Scientist: The target is the sporulation protein YtxC: MIEIQFHDQKDALRFLRILKKQVKYAESFDRMDDDNKCIIVKTDGSSKEIKKCLTAFILHIKTDDWAREILKNRYFYMDELEQRSILEILHSLVEEEREGLTTLTKEINIKSCLTECMNNFIIEQHKEFSFDSFVTFRLKSFIGKLIKYIELSIDEYKMEQEYQVFIHTLRNSLSKKAAKVNHIHVLIDLEIQFFDTEYREIPQQELMMLYDQKNVVSSTHYIDPYSLGPLLALAPKTIFLYTEDRELPIVRTILNIFEERVQLLEKEQFFLRISTQTEMK

The starting minibinder is: HRFRKLTPEQREELEYLISELLDFIESGGIDDSDKLINFMIRLLDIAKGEVDLYEIFRAQYRRRKRQ

Predicted structure:
Amino acid sequence: MIEIQFHDQKDALRFLRILKKQVKYAESFDRMDDDNKCIIVKTDGSSKEIKKCLTAFILHIKTDDWAREILKNRYFYMDELEQRSILEILHSLVEEEREGLTTLTKEINIKSCLTECMNNFIIEQHKEFSFDSFVTFRLKSFIGKLIKYIELSIDEYKMEQEYQVFIHTLRNSLSKKAAKVNHIHVLIDLEIQFFDTEYREIPQQELMMLYDQKNVVSSTHYIDPYSLGPLLALAPKTIFLYTEDRELPIVRTILNIFEERVQLLEKEQFFLRISTQTEMK
Amino acid sequence: HRFRKLTPEQREELEYLISELLDFIESGGIDDSDKLINFMIRLLDIAKGEVDLYEIFRAQYRRRKRQ
């Protein structure tokens, strides 16, 4: 039998729930130690089984508790929705799933740090240890790495907030710009093609005249076939966007900038619409 | 889709423009709508649909924080 002391009843009960799924016998009881109330979790689990449960408890429960405490007390993030947003980013870093940061998180490797701390920890049969003492004296390296991940998560959260300010400002700027056309048809195929309200393709030379400002064309005297510049210059009230693949980066960029102005359509619908227009004439 | 990959020179220019855009935002220049739209036209002309706007912004923001 091994006994584990907890200062916090909530911690003891949550750990007990994890432990009961892994071992035959696990129970908790209250104890007074020198006028201090604590909770004892008693179990017949092996050292290996207890370490597995401790690892799960720390990664999936205590990491959130500690991160919320650090966000609140050290970084003054008091709002619950804001804390949830930062914790979602934190979880993505711990799982090494944050795009563009996997090399950094693999280098820090917080999970490997916790595994090493557990491997070095000796649990003796018929002895008692304190969870809170284990955290204080054995997990300093893990907590240090957790603080680094929290700081990265805050930076990522600030970046996402700055992007939203930027994109909303861009959208507002476009809404103030006088629309040069009521609507435009945009066909995404091998390249981007622009069509006027009568389904006539707008030639490249006419598109270049929309760049009446010298600082818009930085390196060449022509518009790249995949340039979005004409859409920003025309500031259309409505964009009919025809594509086979809604997940294309150019499609996502158009949707991000123009938002509700875009009607997303299948490529076949373009040819149906042009056919109907021709028949009416 | 037949997107051309960015050359190293095009990537360097893109990174420079995004850095200038972030500086422009920080200085309060974002209230100049024509300048903001012109920055965006230049930026998207270089990006050529290879990456979306958020991915470009994120990559450069991270570079600035790590330096």

Colleague: Every structure and outcome here is a computed prediction, not a measurement.

Scientist: Are R42I, R58K and K65D together expected to increase the binder's affinity?

Colleague: No, a decrease is expected, so the starting design stays. Binder K58 still rests on target M159 but lacks arginine's salt bridge to E99. K65D turns a salt bridge with target D155 into a meeting of like charges. Those costs probably outweigh I42's new packing on target V216, though the trial doesn't separate them.

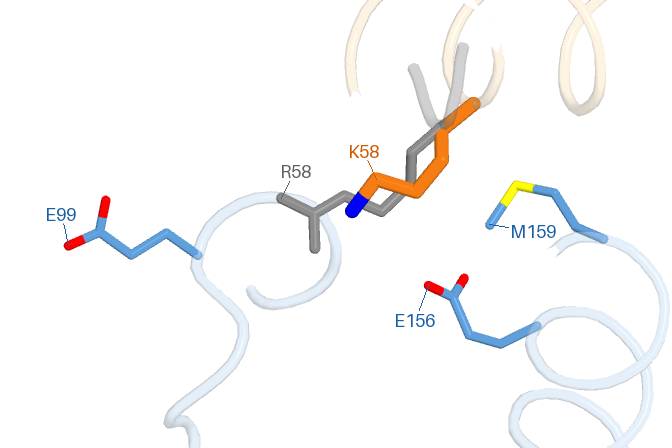
R58K with target E99, E156 and M159, the old side chain in gray, the new in orange and target residues in blue. Each close-up shows one of several predicted models, with close polar atoms joined by dashes; a bond that most other predictions lack is treated as absent in the text.

Scientist: Would you expect E13H, I30L and E50D to help the binder engage the target?

Colleague: Yes, they are predicted to help, and all three carry forward. Binder loop residue 30 moves from target T169 to F166, plausibly a better hydrophobic partner. Binder position 13 has no lasting contact either way, and 50 still only grazes target P249. Leucine is a tempting explanation, but no replacement can be credited alone.

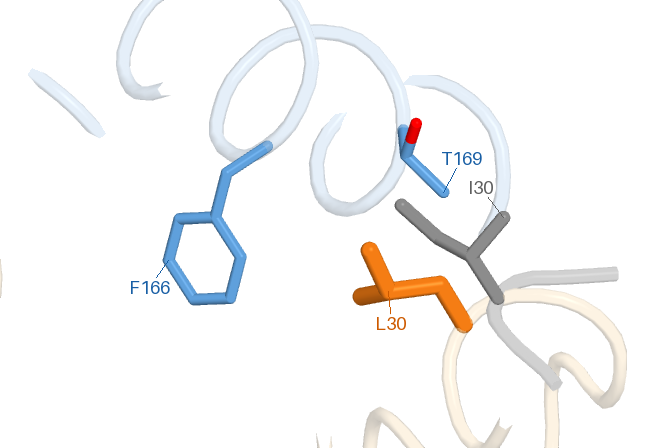
I30L with target F166 and T169.

Scientist: After F57Y, does binding go down?

Colleague: No, predicted binding goes up, and F57Y joins the best design so far. This ring in the binder's third helix keeps target E162, Y163 and F166 while leaving M159. Next door, binder R58 gains a salt bridge to target E156. Tyrosine may suit this partly polar, partly aromatic patch, although no hydrogen bond appears for its hydroxyl.

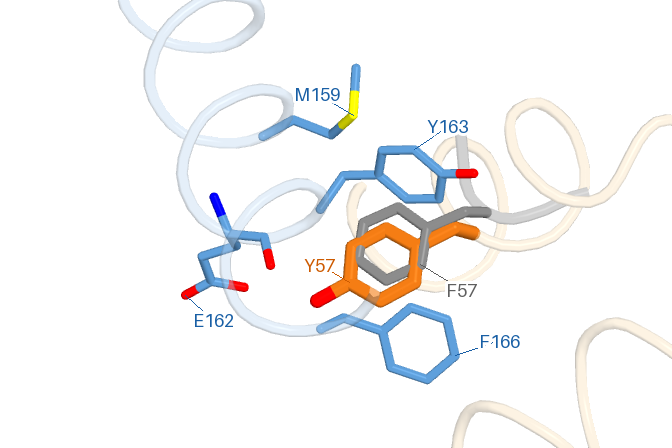
F57Y with target M159, E162, Y163 and F166.

Scientist: Does a variant with D52N, L53F and Y61D bind more tightly than the best design so far?

Colleague: No, predicted binding is far weaker, so we drop it. The complex can't be placed reliably, leaving only the old contacts to reason from. D52N removes the charge that paired with target R252. Phenylalanine may crowd leucine's place among target F166, T253 and I257, and Y61D puts an acid where a ring lay against target K158, M159 and E162.

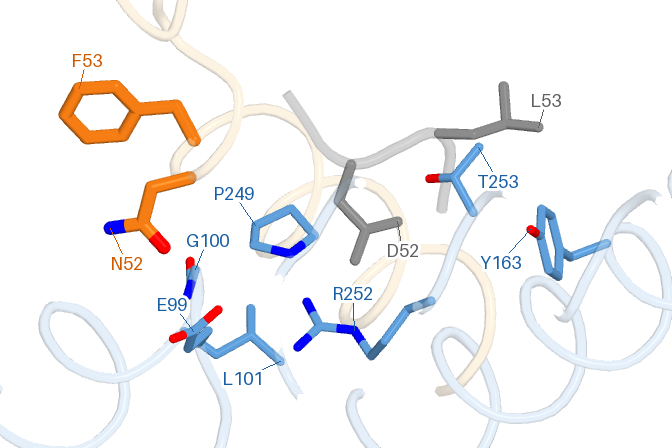
L53F and D52N laid onto the earlier design's pose, with target residues including P249, R252 and T253.

Scientist: Could M40V, D45N and Y54R give a tighter hold?

Colleague: No, the modelled hold is looser, and none is kept. Binder V40 trades target F166 for L232, while N45 hydrogen-bonds to the backbone of target D224 instead of S227. Binder R54 forms a salt bridge with target E160, but loses M159 and sits near positively charged R98. Lost packing and repulsion could both contribute.

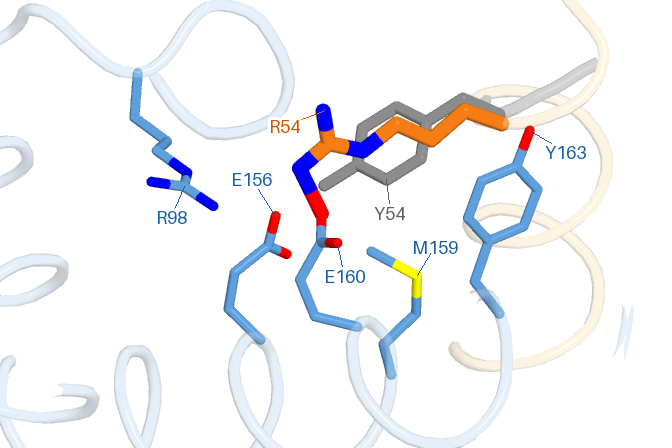
Y54R with target R98, E156, M159, E160 and Y163.

Scientist: Are R42Y, K48R and R64Y expected to increase affinity?

Colleague: No, a large decrease is expected, so they are set aside. No dependable arrangement emerges. Previously, binder K48 paired with target D224 and binder R64 with target E162, while R42 merely brushed target V216. R64Y removes a pairing charge and K48R reshapes one, but this trial can't apportion blame.

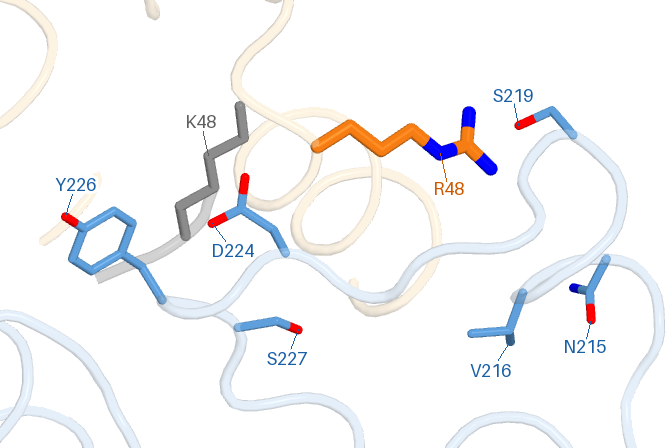
K48R laid onto the earlier design's pose, with target residues including D224, Y226 and S227.

Scientist: Would you expect F39Y to help engagement?

Colleague: No, it is predicted to hinder it greatly, so F39 stays. Neither ring holds a consistent contact with the target. Elsewhere, binder Y54 loses target M159 and binder Y57 loses target E162. The hydroxyl might disturb the binder's own packing, but the contacts don't explain so large an effect.

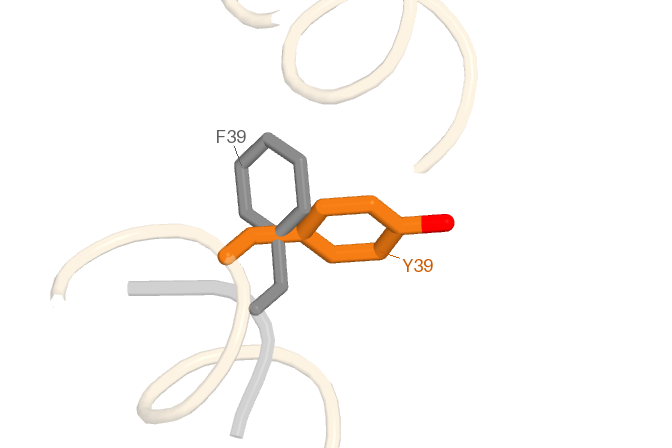
F39Y, with no target residue close enough to be drawn.

Scientist: Does binding fall with G28S, I41A and L44F?

Colleague: Yes, predicted binding falls sharply, with no trustworthy pose, and we discard them. Binder I41 sat against target Y211, V216, L232 and A233, and binder L44 against target L228 and L232. Alanine probably underfills this hydrophobic patch, while phenylalanine may overfill it. G28 had no regular target partner, though serine could alter its loop.

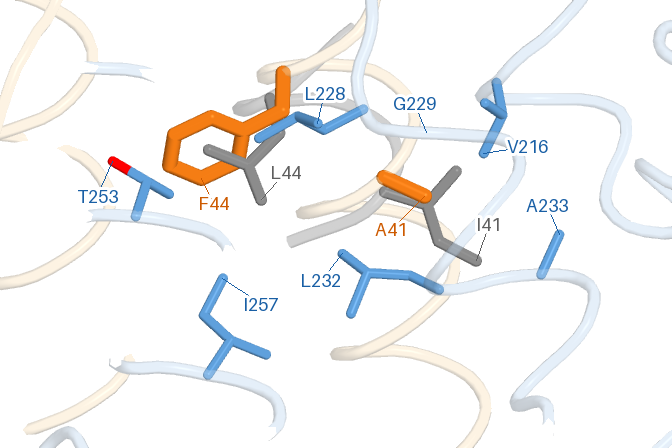
L44F and I41A laid onto the earlier design's pose, with target residues including V216, L228, L232 and A233.

Scientist: Does the K48N variant bind more tightly than the best design so far?

Colleague: No, computed binding is much weaker, so lysine stays. The shorter, neutral asparagine loses the salt bridge to target D224 and leans on Y226 instead. The binder shifts, and its S33 lets go of target S173. That suggests the charge pair helps position the binder.

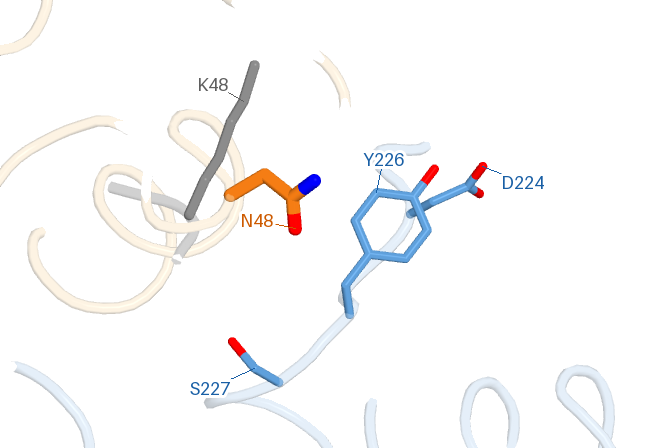
K48N with target D224, Y226 and S227.

Scientist: Could Y61F tighten the hold?

Colleague: No, a looser hold is predicted, and we keep tyrosine. It lies across target K158, M159 and E162, whereas phenylalanine retains only M159. Binder L53 and Y57 also lose target F166. A ring with a polar tip probably fits better beside those charged residues.

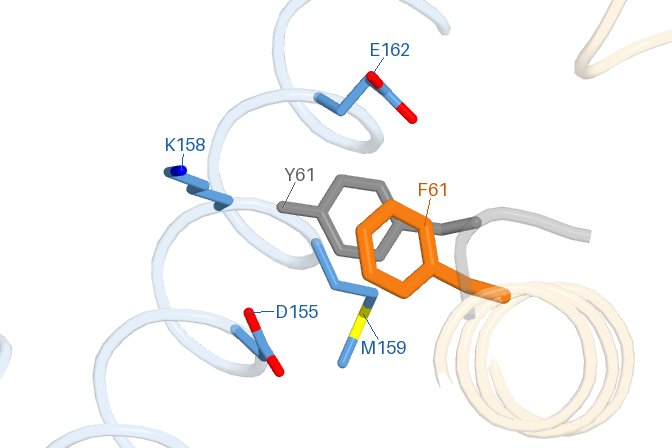
Y61F with target D155, K158, M159 and E162.

Scientist: Is I41L expected to raise affinity?

Colleague: No, a steep drop is expected, so I41 remains. Leucine keeps target L232 and picks up G229, but gives up Y211, V216 and A233. The two side chains are the same size, so this site seems to depend on where the chain branches.

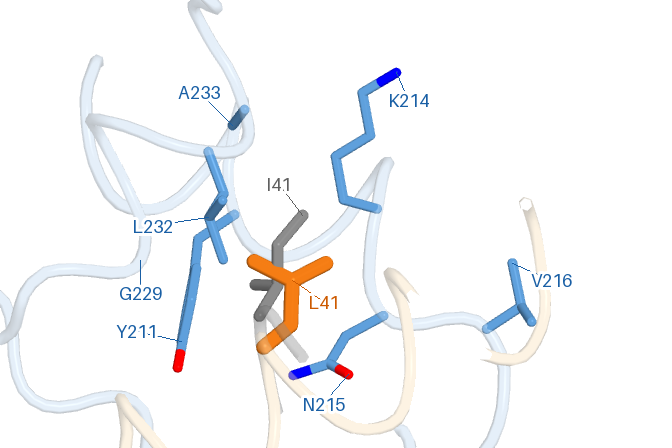
I41L with target residues including Y211, V216, G229, L232 and A233.

Scientist: Would Y54F help the binder engage?

Colleague: No, modelled engagement is far poorer, and Y54 stays. Tyrosine nestles against target M159 and Y163 and hydrogen-bonds to E160. Phenylalanine lacks the hydroxyl for that bond, a likely cause, though the variant's placement is too uncertain to confirm it.

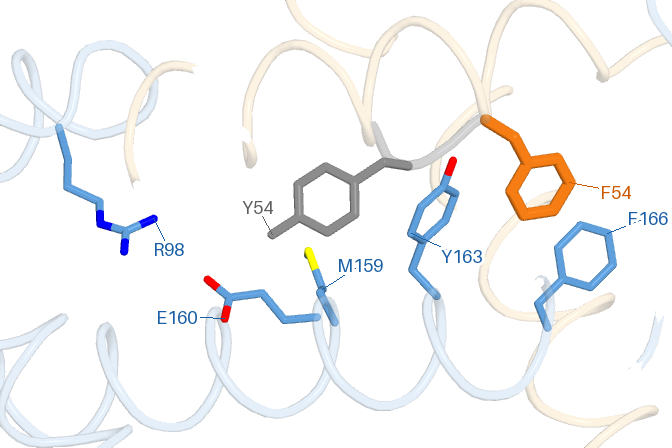
Y54F with target R98, M159, E160, Y163 and F166.

Scientist: With R42Y alone, does binding go down?

Colleague: Yes, predicted binding goes down a long way, so we retain arginine. Tyrosine adds packing on target H221 and I223 and a hydrogen bond to H221. However, binder D52 loses target P249, and binder L53 loses target F166 and its backbone hydrogen bond to T253. The local gain may pull those residues out of place, which could also have hurt the earlier trial containing R42Y.

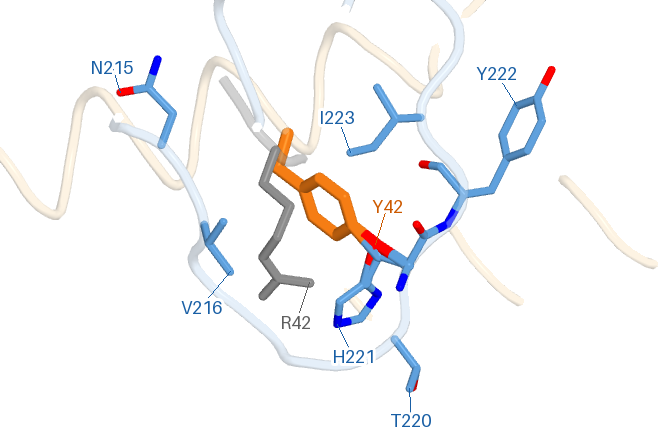
R42Y with target residues including V216, H221 and I223.

Scientist: Does the S33Y variant bind more tightly?

Colleague: No, it is predicted to bind far more weakly and isn't kept. Serine hydrogen-bonds to target S173. Tyrosine bonds to the backbone of target L174 instead and reaches K177, but the binder moves, parting its L30 from target F166 and its L36 from target T169. The ring is probably too bulky for the original fit.

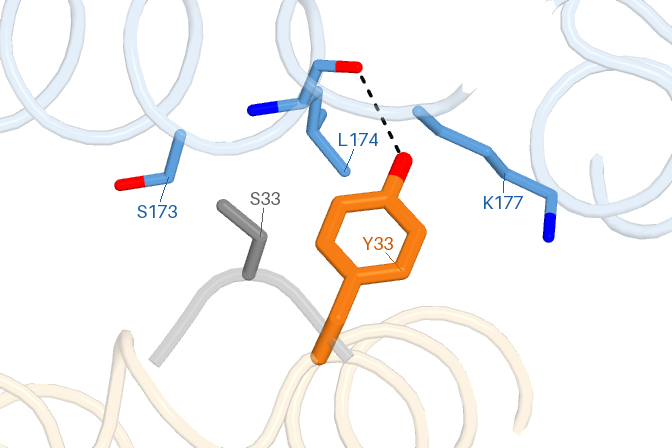
S33Y with target S173, L174 and K177, the old binder laid onto the new pose.

Scientist: Could N38D, K48A and Y54R give a tighter hold?

Colleague: No, the computed hold is much looser, and none carries forward. Binder position 38 loses its faint touch on target V216, and K48A removes the salt bridge to target D224. Binder R54 again pairs with target E160 while sitting near R98 and missing M159. This fits the earlier trials at 48 and 54, without isolating either replacement.

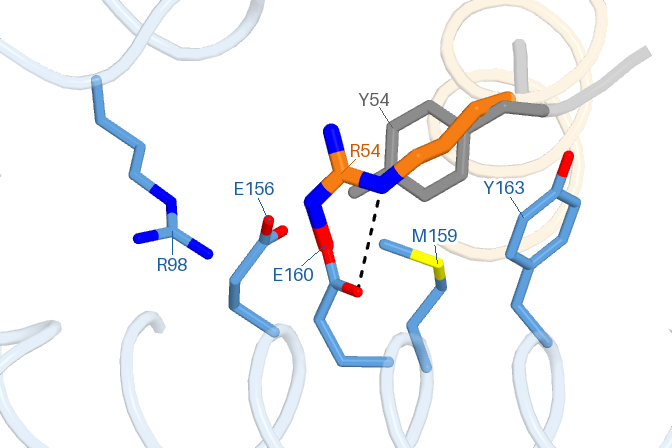
Y54R with target R98, E156, M159, E160 and Y163.

Scientist: Which design is best overall?

Colleague: The one carrying E13H, I30L, E50D and F57Y. It has a confidently modelled interface and is predicted to bind far better than the start: HRFRKLTPEQREHLEYLISELLDFIESGGLDDSDKLINFMIRLLDIAKGDVDLYEIYRAQYRRRKRQ

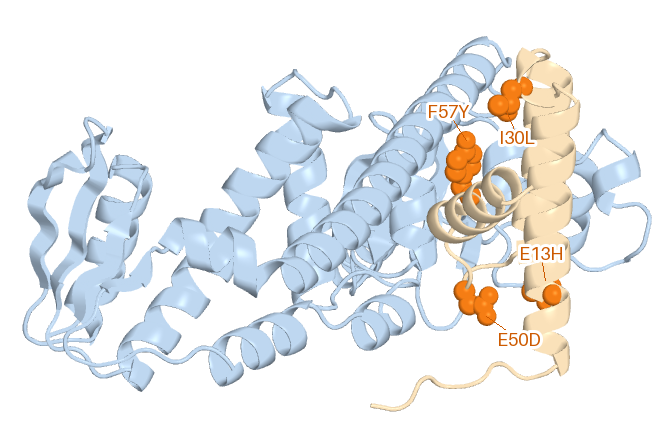
The whole final complex, target pale blue and binder pale orange, with side chains that differ from the start as orange spheres.

Scientist: What does this target want from a binder?

Colleague: The predictions favor closely fitted hydrophobic side chains: binder L21, L30, M40 and L53 around target F166, and binder I41 and L44 against target L232, with isoleucine's shape preferred at 41. Along the target helix bearing M159, E160 and E162, they favor tyrosine over phenylalanine at binder positions 54, 57 and 61.

Around that core, they favor lysine at binder 48 facing target D224 and a small serine at binder 33 facing target S173. The best design also pairs its D52 with target R252, its R58 and R62 with target E156, and its R64 with target E162.

They argue against tyrosine at binder 33, 39 or 42, even where it adds contacts. Less certainly, since those replacements came in groups, they also argue against larger rings at binder 44 and 53, and against like charges beside target D155 or R98.